Designing a minibinder for a bacterial DUF3368 domain-containing protein

Target sequence: MNTWIVDASPLIFLAKLGRLNLLKQADVVCIPQAVYNETQQYDDAAAAVIAHAARFWLKVRVVQNLQEAHALHTDLDSGEAEVIALAKELQPDRLILDDMAARRIARRYGFSMTGTVGLLLAARLRNAIPSLRTELDRLKAAGFWINPTLEEAALHEAGEANDEIP

Starting binder: QSSSSSSSSESSAKYEQLQRMRAELRELLRRIKEALKTGNDEEAAAVLKEFRELFREFADLAPGDPDAQYLVLDIFDEFDHVLDDADEDQ

Predicted structure:
Amino acid sequence: MNTWIVDASPLIFLAKLGRLNLLKQADVVCIPQAVYNETQQYDDAAAAVIAHAARFWLKVRVVQNLQEAHALHTDLDSGEAEVIALAKELQPDRLILDDMAARRIARRYGFSMTGTVGLLLAARLRNAIPSLRTELDRLKAAGFWINPTLEEAALHEAGEANDEIP
Amino acid sequence: QSSSSSSSSESSAKYEQLQRMRAELRELLRRIKEALKTGNDEEAAAVLKEFRELFREFADLAPGDPDAQYLVLDIFDEFDHVLDDADEDQ
């Protein structure tokens, strides 16, 4: 049984793209309460999609070790701190994280992780989306920054590099 | 005694080939990290090209198999991590 814990950034951006269901590649998808609260700060379409998912398949969890979450909050925002604290409690198979500082700390604890770009690449490779380039363009238009070297590698992997576009 | 091991042997051989390619990819990532850390732009560009070519071959061997796709994701995440470290050091 694969369990994933997801941070606010990938959750919000996947909702904006209409691709939240890509997270259901995992058997169990959890988010800490702080992440859920962050996604509900605005009454927009992404918030509604996430709230709907939380009623049916997206598990909102409360961190038990609040002292651990509080200690991490020195270096991370509250959502990211709770993602790491919850991961220590649940020992998930993968964290879905975009923030560089959060990813660095999670790696030091030995957690496997994937960012939003990696999820879209995986979806392309299993034919769950028709074009990676289209989704990455939509992601950037929504305000997500992508390292250009990382983007080129992802597009190359998908067979969609600039010299492979008709 | 049981004699039903032939098909699992073929899956194991493919998995072992993917593991060897993963080790090569990780060595290329180590070289990329070192080249970026020392500012050796020529070496970084050359190794990045080798990495992308081998990474595409690696993923071509793992089409649609969920376990093999996690190996691809892990390498992609390690690459992202190398790039993050280089940006922080800059």

All structures and binding outcomes described here were computed predictions, not measurements.

The first trial scored F55Y, D80I and D84E in the binder's second and third helices. Predicted verdict: a large loss, so the starting design remained the running best. Binder F55 had rested against target E157, while D80 and D84 both formed salt bridges with target R103. Isoleucine could not keep such a charge pair, but the variant had no reliable modelled pose, leaving the cause open.

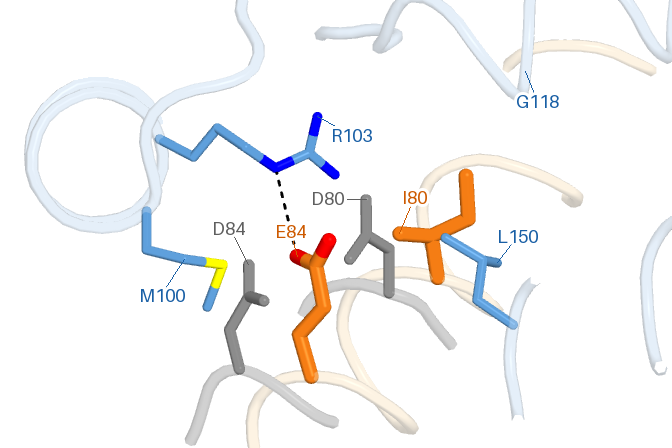
D84E and D80I near target M100, R103 and L150, with old side chains gray, new ones orange and target residues blue. Throughout, dashed lines are the polar contacts of just the one model drawn; some don't hold up in repeat predictions, and the text doesn't count them.

If R56L, F79Y and L83Q went ahead, the running best was predicted to remain by far the better binder. R56 had paired with target E164, F79 had touched target L150 and A153, and L83 had lain against target T149 and L150. The variant could not be placed with confidence. Losing a charge pair while making nonpolar contacts more polar may have been responsible.

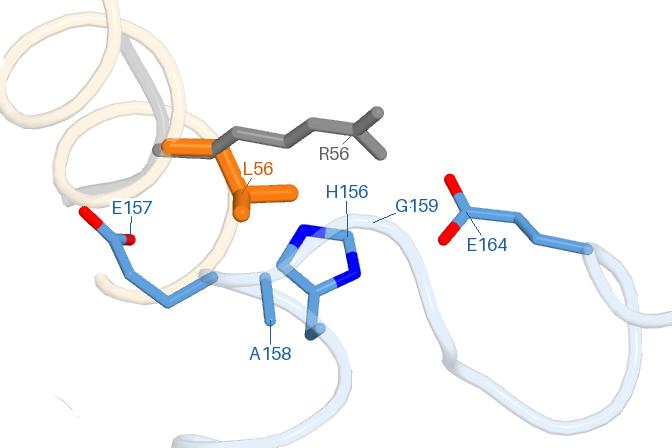
R56L laid onto the earlier design's pose, near target H156, E157 and E164.

Following V72A, L73F and D85L, the modelled complex was much less stable. V72 had only grazed the target, but L73 had nestled against target G118 and A122, and D85 had formed a salt bridge with target R104. No dependable pose emerged, though crowding by the new ring and the loss of charge were both plausible costs.

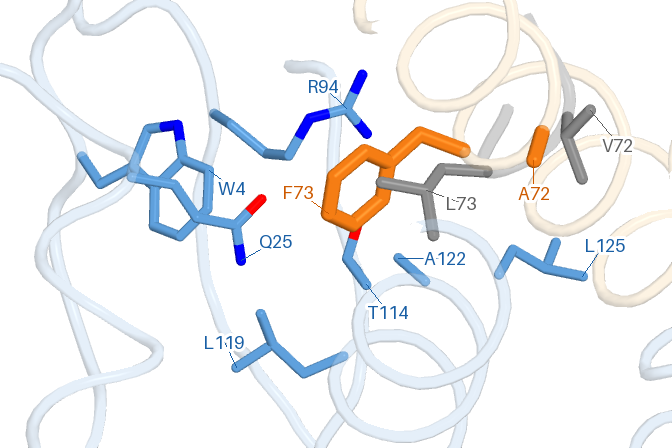
L73F and V72A near target W4, R94, A122 and L125.

Next came P63V, P66K and D87E. Predicted verdict: a gain, and all three were carried forward. Binder positions 63, in a loop, and 66, early in the third helix, made no lasting target contact before or after. E87 kept the hydrogen bond that D87 had made to target N147. Binder L83 and E88 gained packing on target N147 and M100, respectively, while H81 lost a hydrogen bond to target R107. Replacing the prolines may have let the helix settle differently, but the contacts offered no clear explanation.

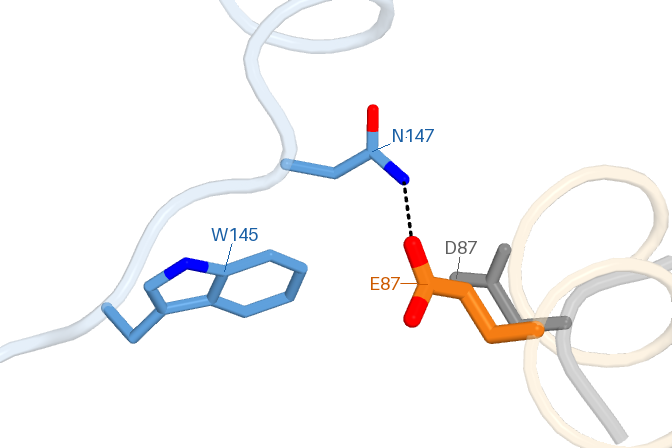
D87E near target W145 and N147.

With F55K, E87F and E88G, the running best was expected to stay well ahead, and the variant found no convincing pose. The mutations removed the ring beside target E157, the hydrogen bond to target N147 and a salt bridge to target R104. Glycine also tends to weaken helices, so several costs may have added up.

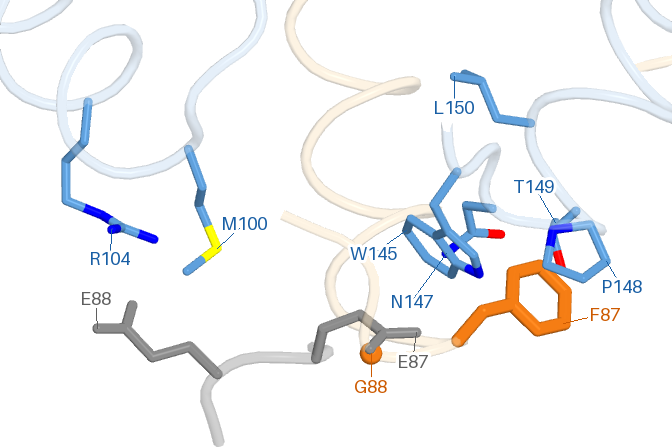
E87F and E88G laid onto the earlier design's pose, near target M100, R104 and N147.

After R52H, D80V and H81Q, the predicted complex was more stable, and this variant became the running best. R52 had packed against target A153 and H156, whereas H52 hydrogen-bonded to target H156 and E157. V80 gave up the salt bridge to target R103 but kept contact with target L150, a suitable neighbour for a nonpolar side chain. Q81 restored the hydrogen bond to target R107. Elsewhere, binder F55 and A59 reached target L125, and K66 paired with target D27. The new polar contacts and packing probably outweighed the losses, though no single mutation could be credited.

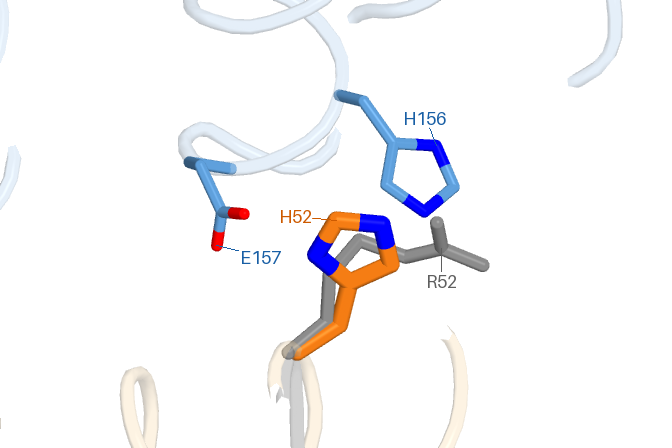
R52H near target H156 and E157, with the old binder laid onto the new pose.

Y70E and E87D were scored together. Predicted verdict: a loss. Y70 had packed against target N2, W4 and Q25 and hydrogen-bonded to the Q25 backbone. E70 still touched target W4 and added polar contacts, including a salt bridge to target R94. Position 87, by now hydrogen-bonded to target T149, kept that bond as aspartate. This suggested that extra polar contacts were a poor substitute for the tyrosine's broad ring.

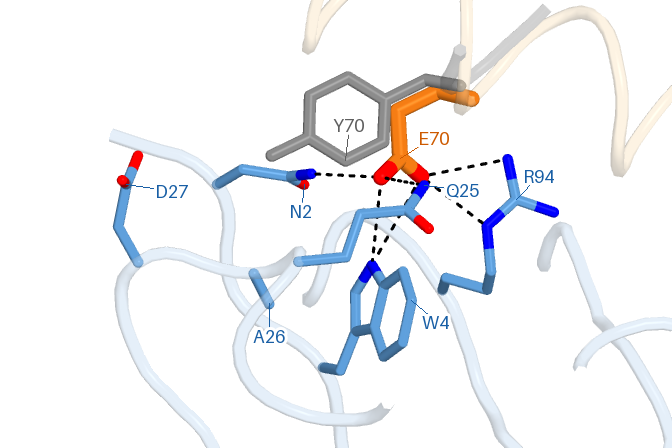
Y70E near target N2, W4, Q25 and R94.

Had R56E and K66M been adopted, predicted binding would have fallen far below that of the running best. R56 had only brushed the target in this design. E56 made a backbone hydrogen bond to target E157 but brought negative charge to an acidic region. M66 traded the salt bridge with target D27 for packing on target Q25, from which binder Y70 pulled away. Poorer charge matching at both sites was a likely cause.

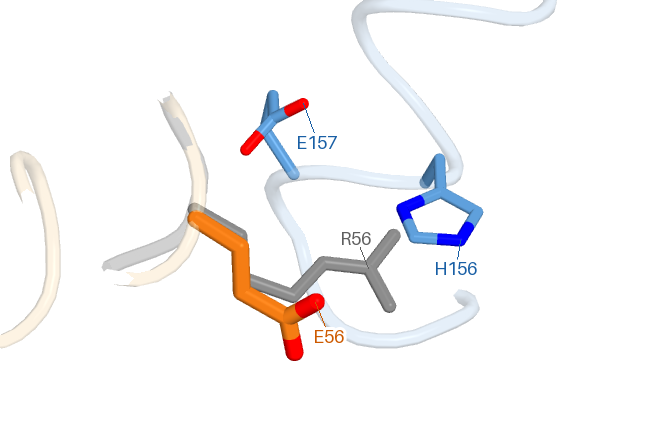
R56E near target H156 and E157, with the old binder laid onto the new pose.

Following A59L, Y70L and F79M, the computed complex was far less stable. L59 touched target L125 just as alanine had. L70, however, lost the tyrosine's contacts and merely skimmed target R94, while M79 scarcely reached target A153, where F79 had packed. Nonpolar character alone apparently could not replace the shape of these two rings.

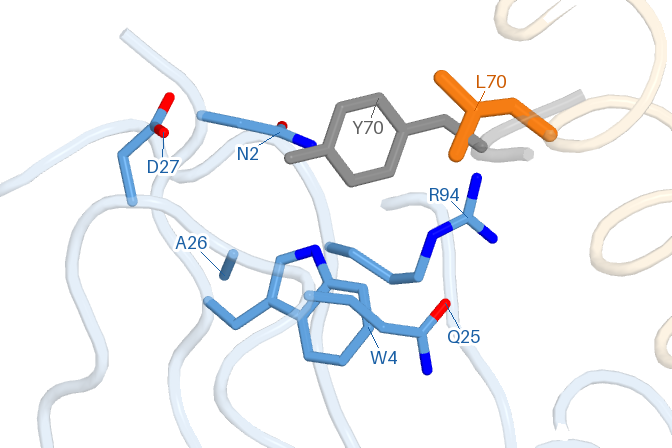
Y70L near target N2, W4, Q25 and R94.

The next trial scored L73Y, F79M and V80A. Predicted verdict: a large loss. L73 had sat among target W4, R94, L119 and A122. Y73 kept those neighbours, reached target T114 and hydrogen-bonded to target Q25. M79 still touched target A153, but the smaller A80 nearly lost target L150. Binder H52, F55 and Q69 also lost contacts, suggesting that a bulkier 73 or thinner packing at 79 and 80 had unsettled the wider fit.

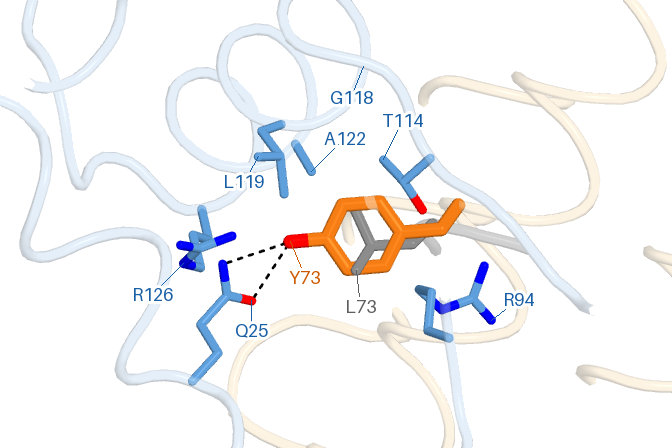
L73Y near target Q25, R94, T114, L119 and A122.

If K66R and L73W were taken up, the running best was expected to remain much the stronger binder. R66 kept the positive charge but not the salt bridge to target D27. W73 retained leucine's neighbours and added target T114, yet binder F55 and A59 came away from target L125. As with tyrosine, a large ring may have gained local contact at the expense of the neighbouring helix.

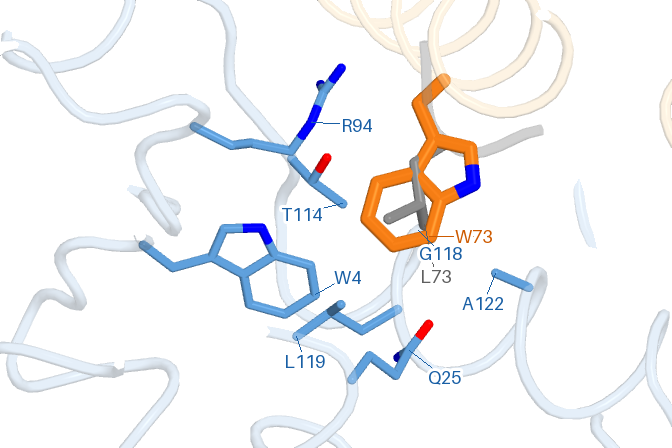
L73W near target W4, R94, T114, L119 and A122.

With F55L, L73E and F76L, the modelled complex was far less stable and had no trustworthy pose. F55 had covered target L125 and E157, and F76 had lain among target G118, L121, L150, A154 and E157. Shrinking both rings while placing a charge in leucine's largely nonpolar site probably undermined the centre of the interface.

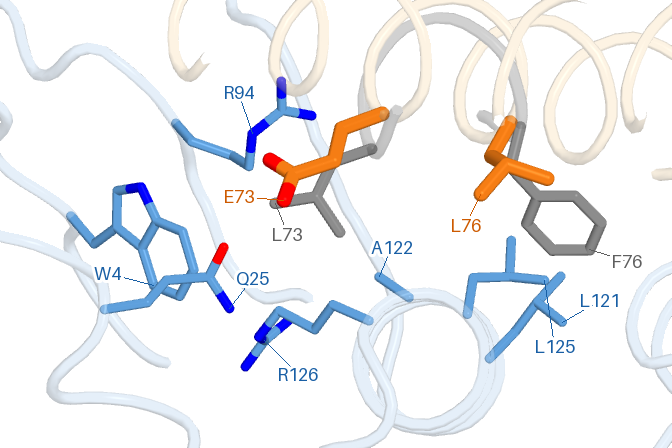
L73E and F76L near target W4, R94, L121, A122 and L125.

F79R, V80N and E87V followed. Predicted verdict: a loss. R79 exchanged packing on target A153 for a salt bridge to target E157. N80 hardly touched target L150, which binder F76 also lost, and V87 could not keep the hydrogen bond to target T149. The new charge pair seemed insufficient to repay these losses.

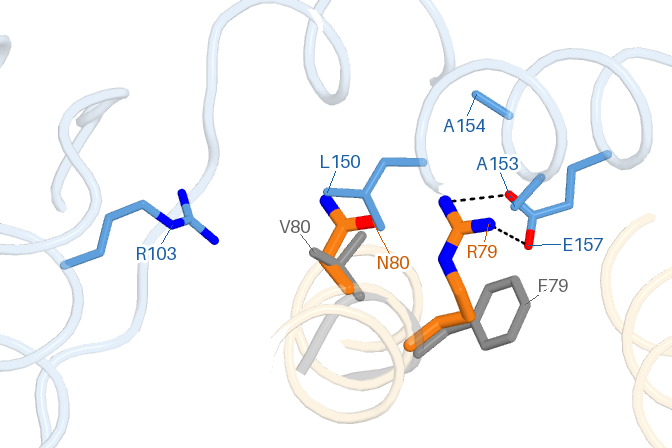
F79R and V80N near target L150, A153 and E157.

If L73Q, F76L and E87Q went ahead, the running best was predicted to remain the better binder. Q73 hydrogen-bonded to the backbone of target G118 but left target W4, L119 and A122. L76 reached only target L121 and A122, much less than the phenylalanine had covered. Q87 bonded to both target N147 and T149. Again, added hydrogen bonds appeared not to compensate for reduced central packing.

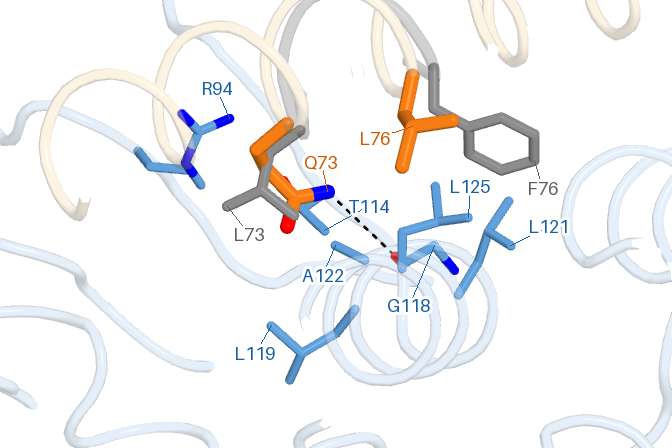
L73Q and F76L near target R94, G118, L121 and A122.

Following K66Y, D74F and F76P, the predicted complex was much less stable, with no credible pose. The mutations removed the salt bridges from K66 to target D27 and from D74 to target R94, along with the central ring at 76. Proline in mid-helix may also have distorted the binder itself.

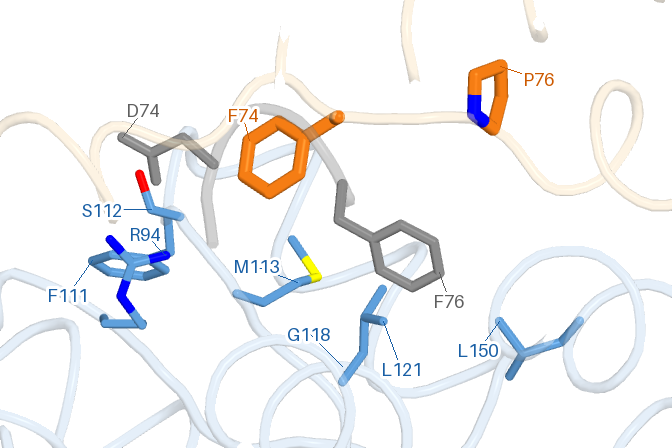
F76P and D74F laid onto the earlier design's pose, near target R94, G118, L121 and L150.

K66E, Q69E and Y70N were then scored. Predicted verdict: a large loss. E66 no longer engaged target D27, whose charge it now shared. E69 only grazed target R126, where glutamine had packed. N70 kept just the backbone hydrogen bond to target R94. Like the other replacements of Y70, this pointed to the value of the ring, although the charge changes could also have contributed.

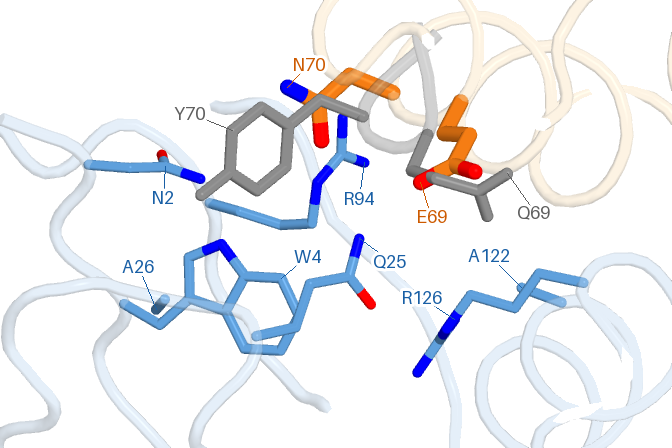
Y70N and Q69E near target N2, W4, Q25, R94 and R126.

Had F55W, L73V and F79H been accepted, the running best would have been replaced by a far weaker predicted binder. W55 kept target E157 but shifted from target L125 to L121. The shorter V73 touched only target T114 and A122, and H79 barely reached target A153. Binder H52 also lost its hydrogen bonds. Together with the earlier trials, this suggested that position 73 suited neither shorter nor bulkier side chains.

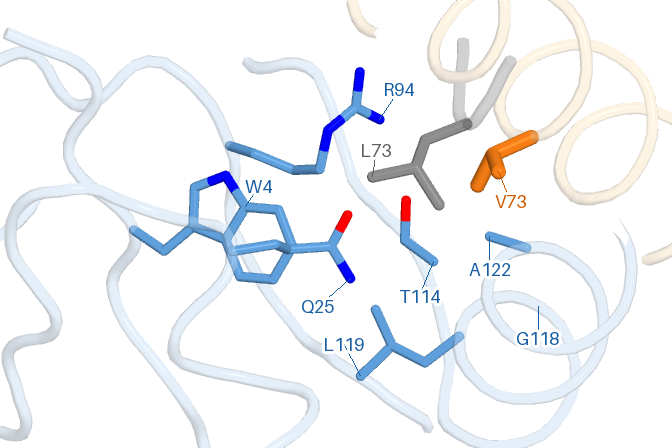
L73V near target W4, R94, T114, L119 and A122.

Following F51H and F55Y, the modelled complex was more stable, and both mutations were kept. F51 had only skimmed target E157, whereas H51 hydrogen-bonded to it. Y55 preserved packing on target L125 and E157 and added L121. Binder R56 and V72 gained packing, while H52 lost its hydrogen bond to target H156 and D77 its salt bridge to target R103. Polar rings seemed to suit this border between leucines and a glutamate. F55Y had also appeared in the first trial's losing variant, showing why a group's outcome could not be assigned to each member.

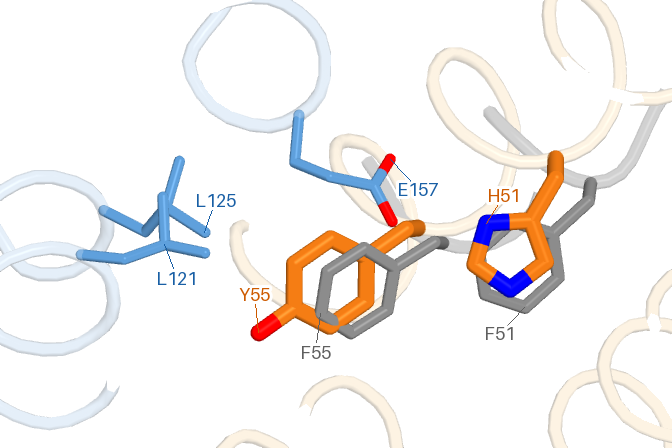
F55Y and F51H near target L121, L125 and E157.

That variant was the best overall, with a confidently modelled interface and far better predicted binding than the start. It carried F51H, R52H, F55Y, P63V, P66K, D80V, H81Q and D87E.

Final binder: QSSSSSSSSESSAKYEQLQRMRAELRELLRRIKEALKTGNDEEAAAVLKEHHELYREFADLAVGDKDAQYLVLDIFDEFVQVLDDAEEDQ

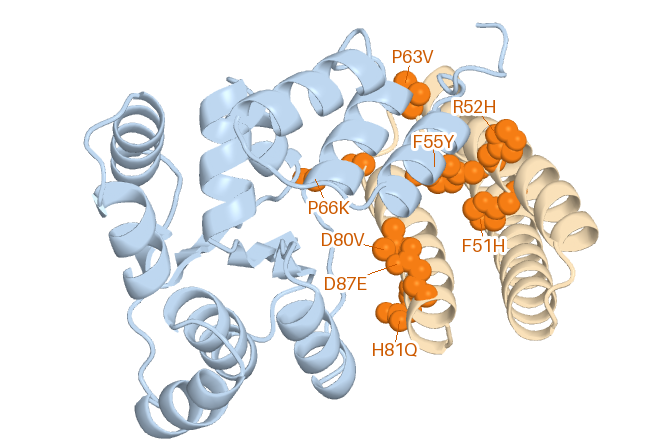
The final complex, with the target pale blue, the binder pale orange and side chains that differ from the start as orange spheres.

For this target, the predictions favored a well-fitted core on the binder's third helix: tyrosine at 70 against target N2, W4 and Q25, leucine at 73 against target L119 and A122, and phenylalanine at 76 between target L121 and L150. Phenylalanine at 79 and valine at 80 extended it over target A153 and L150. On the second helix, they favored histidines at 51 and 52 and tyrosine at 55 around target E157.

At the edges, the favored design matched charges, pairing binder R56 with target E164, K66 with target D27, D74 and D77 with target R94, and E88 with target R104. Binder Q81 hydrogen-bonded to target R107, and E87 to target N147 and T149. Since mutations were always tested in groups, these preferences remained inferences. The predictions argued against removing the rings at 70, 76 or 79, resizing L73, placing acidic residues at 56 or 66, and trading core packing for extra polar contacts.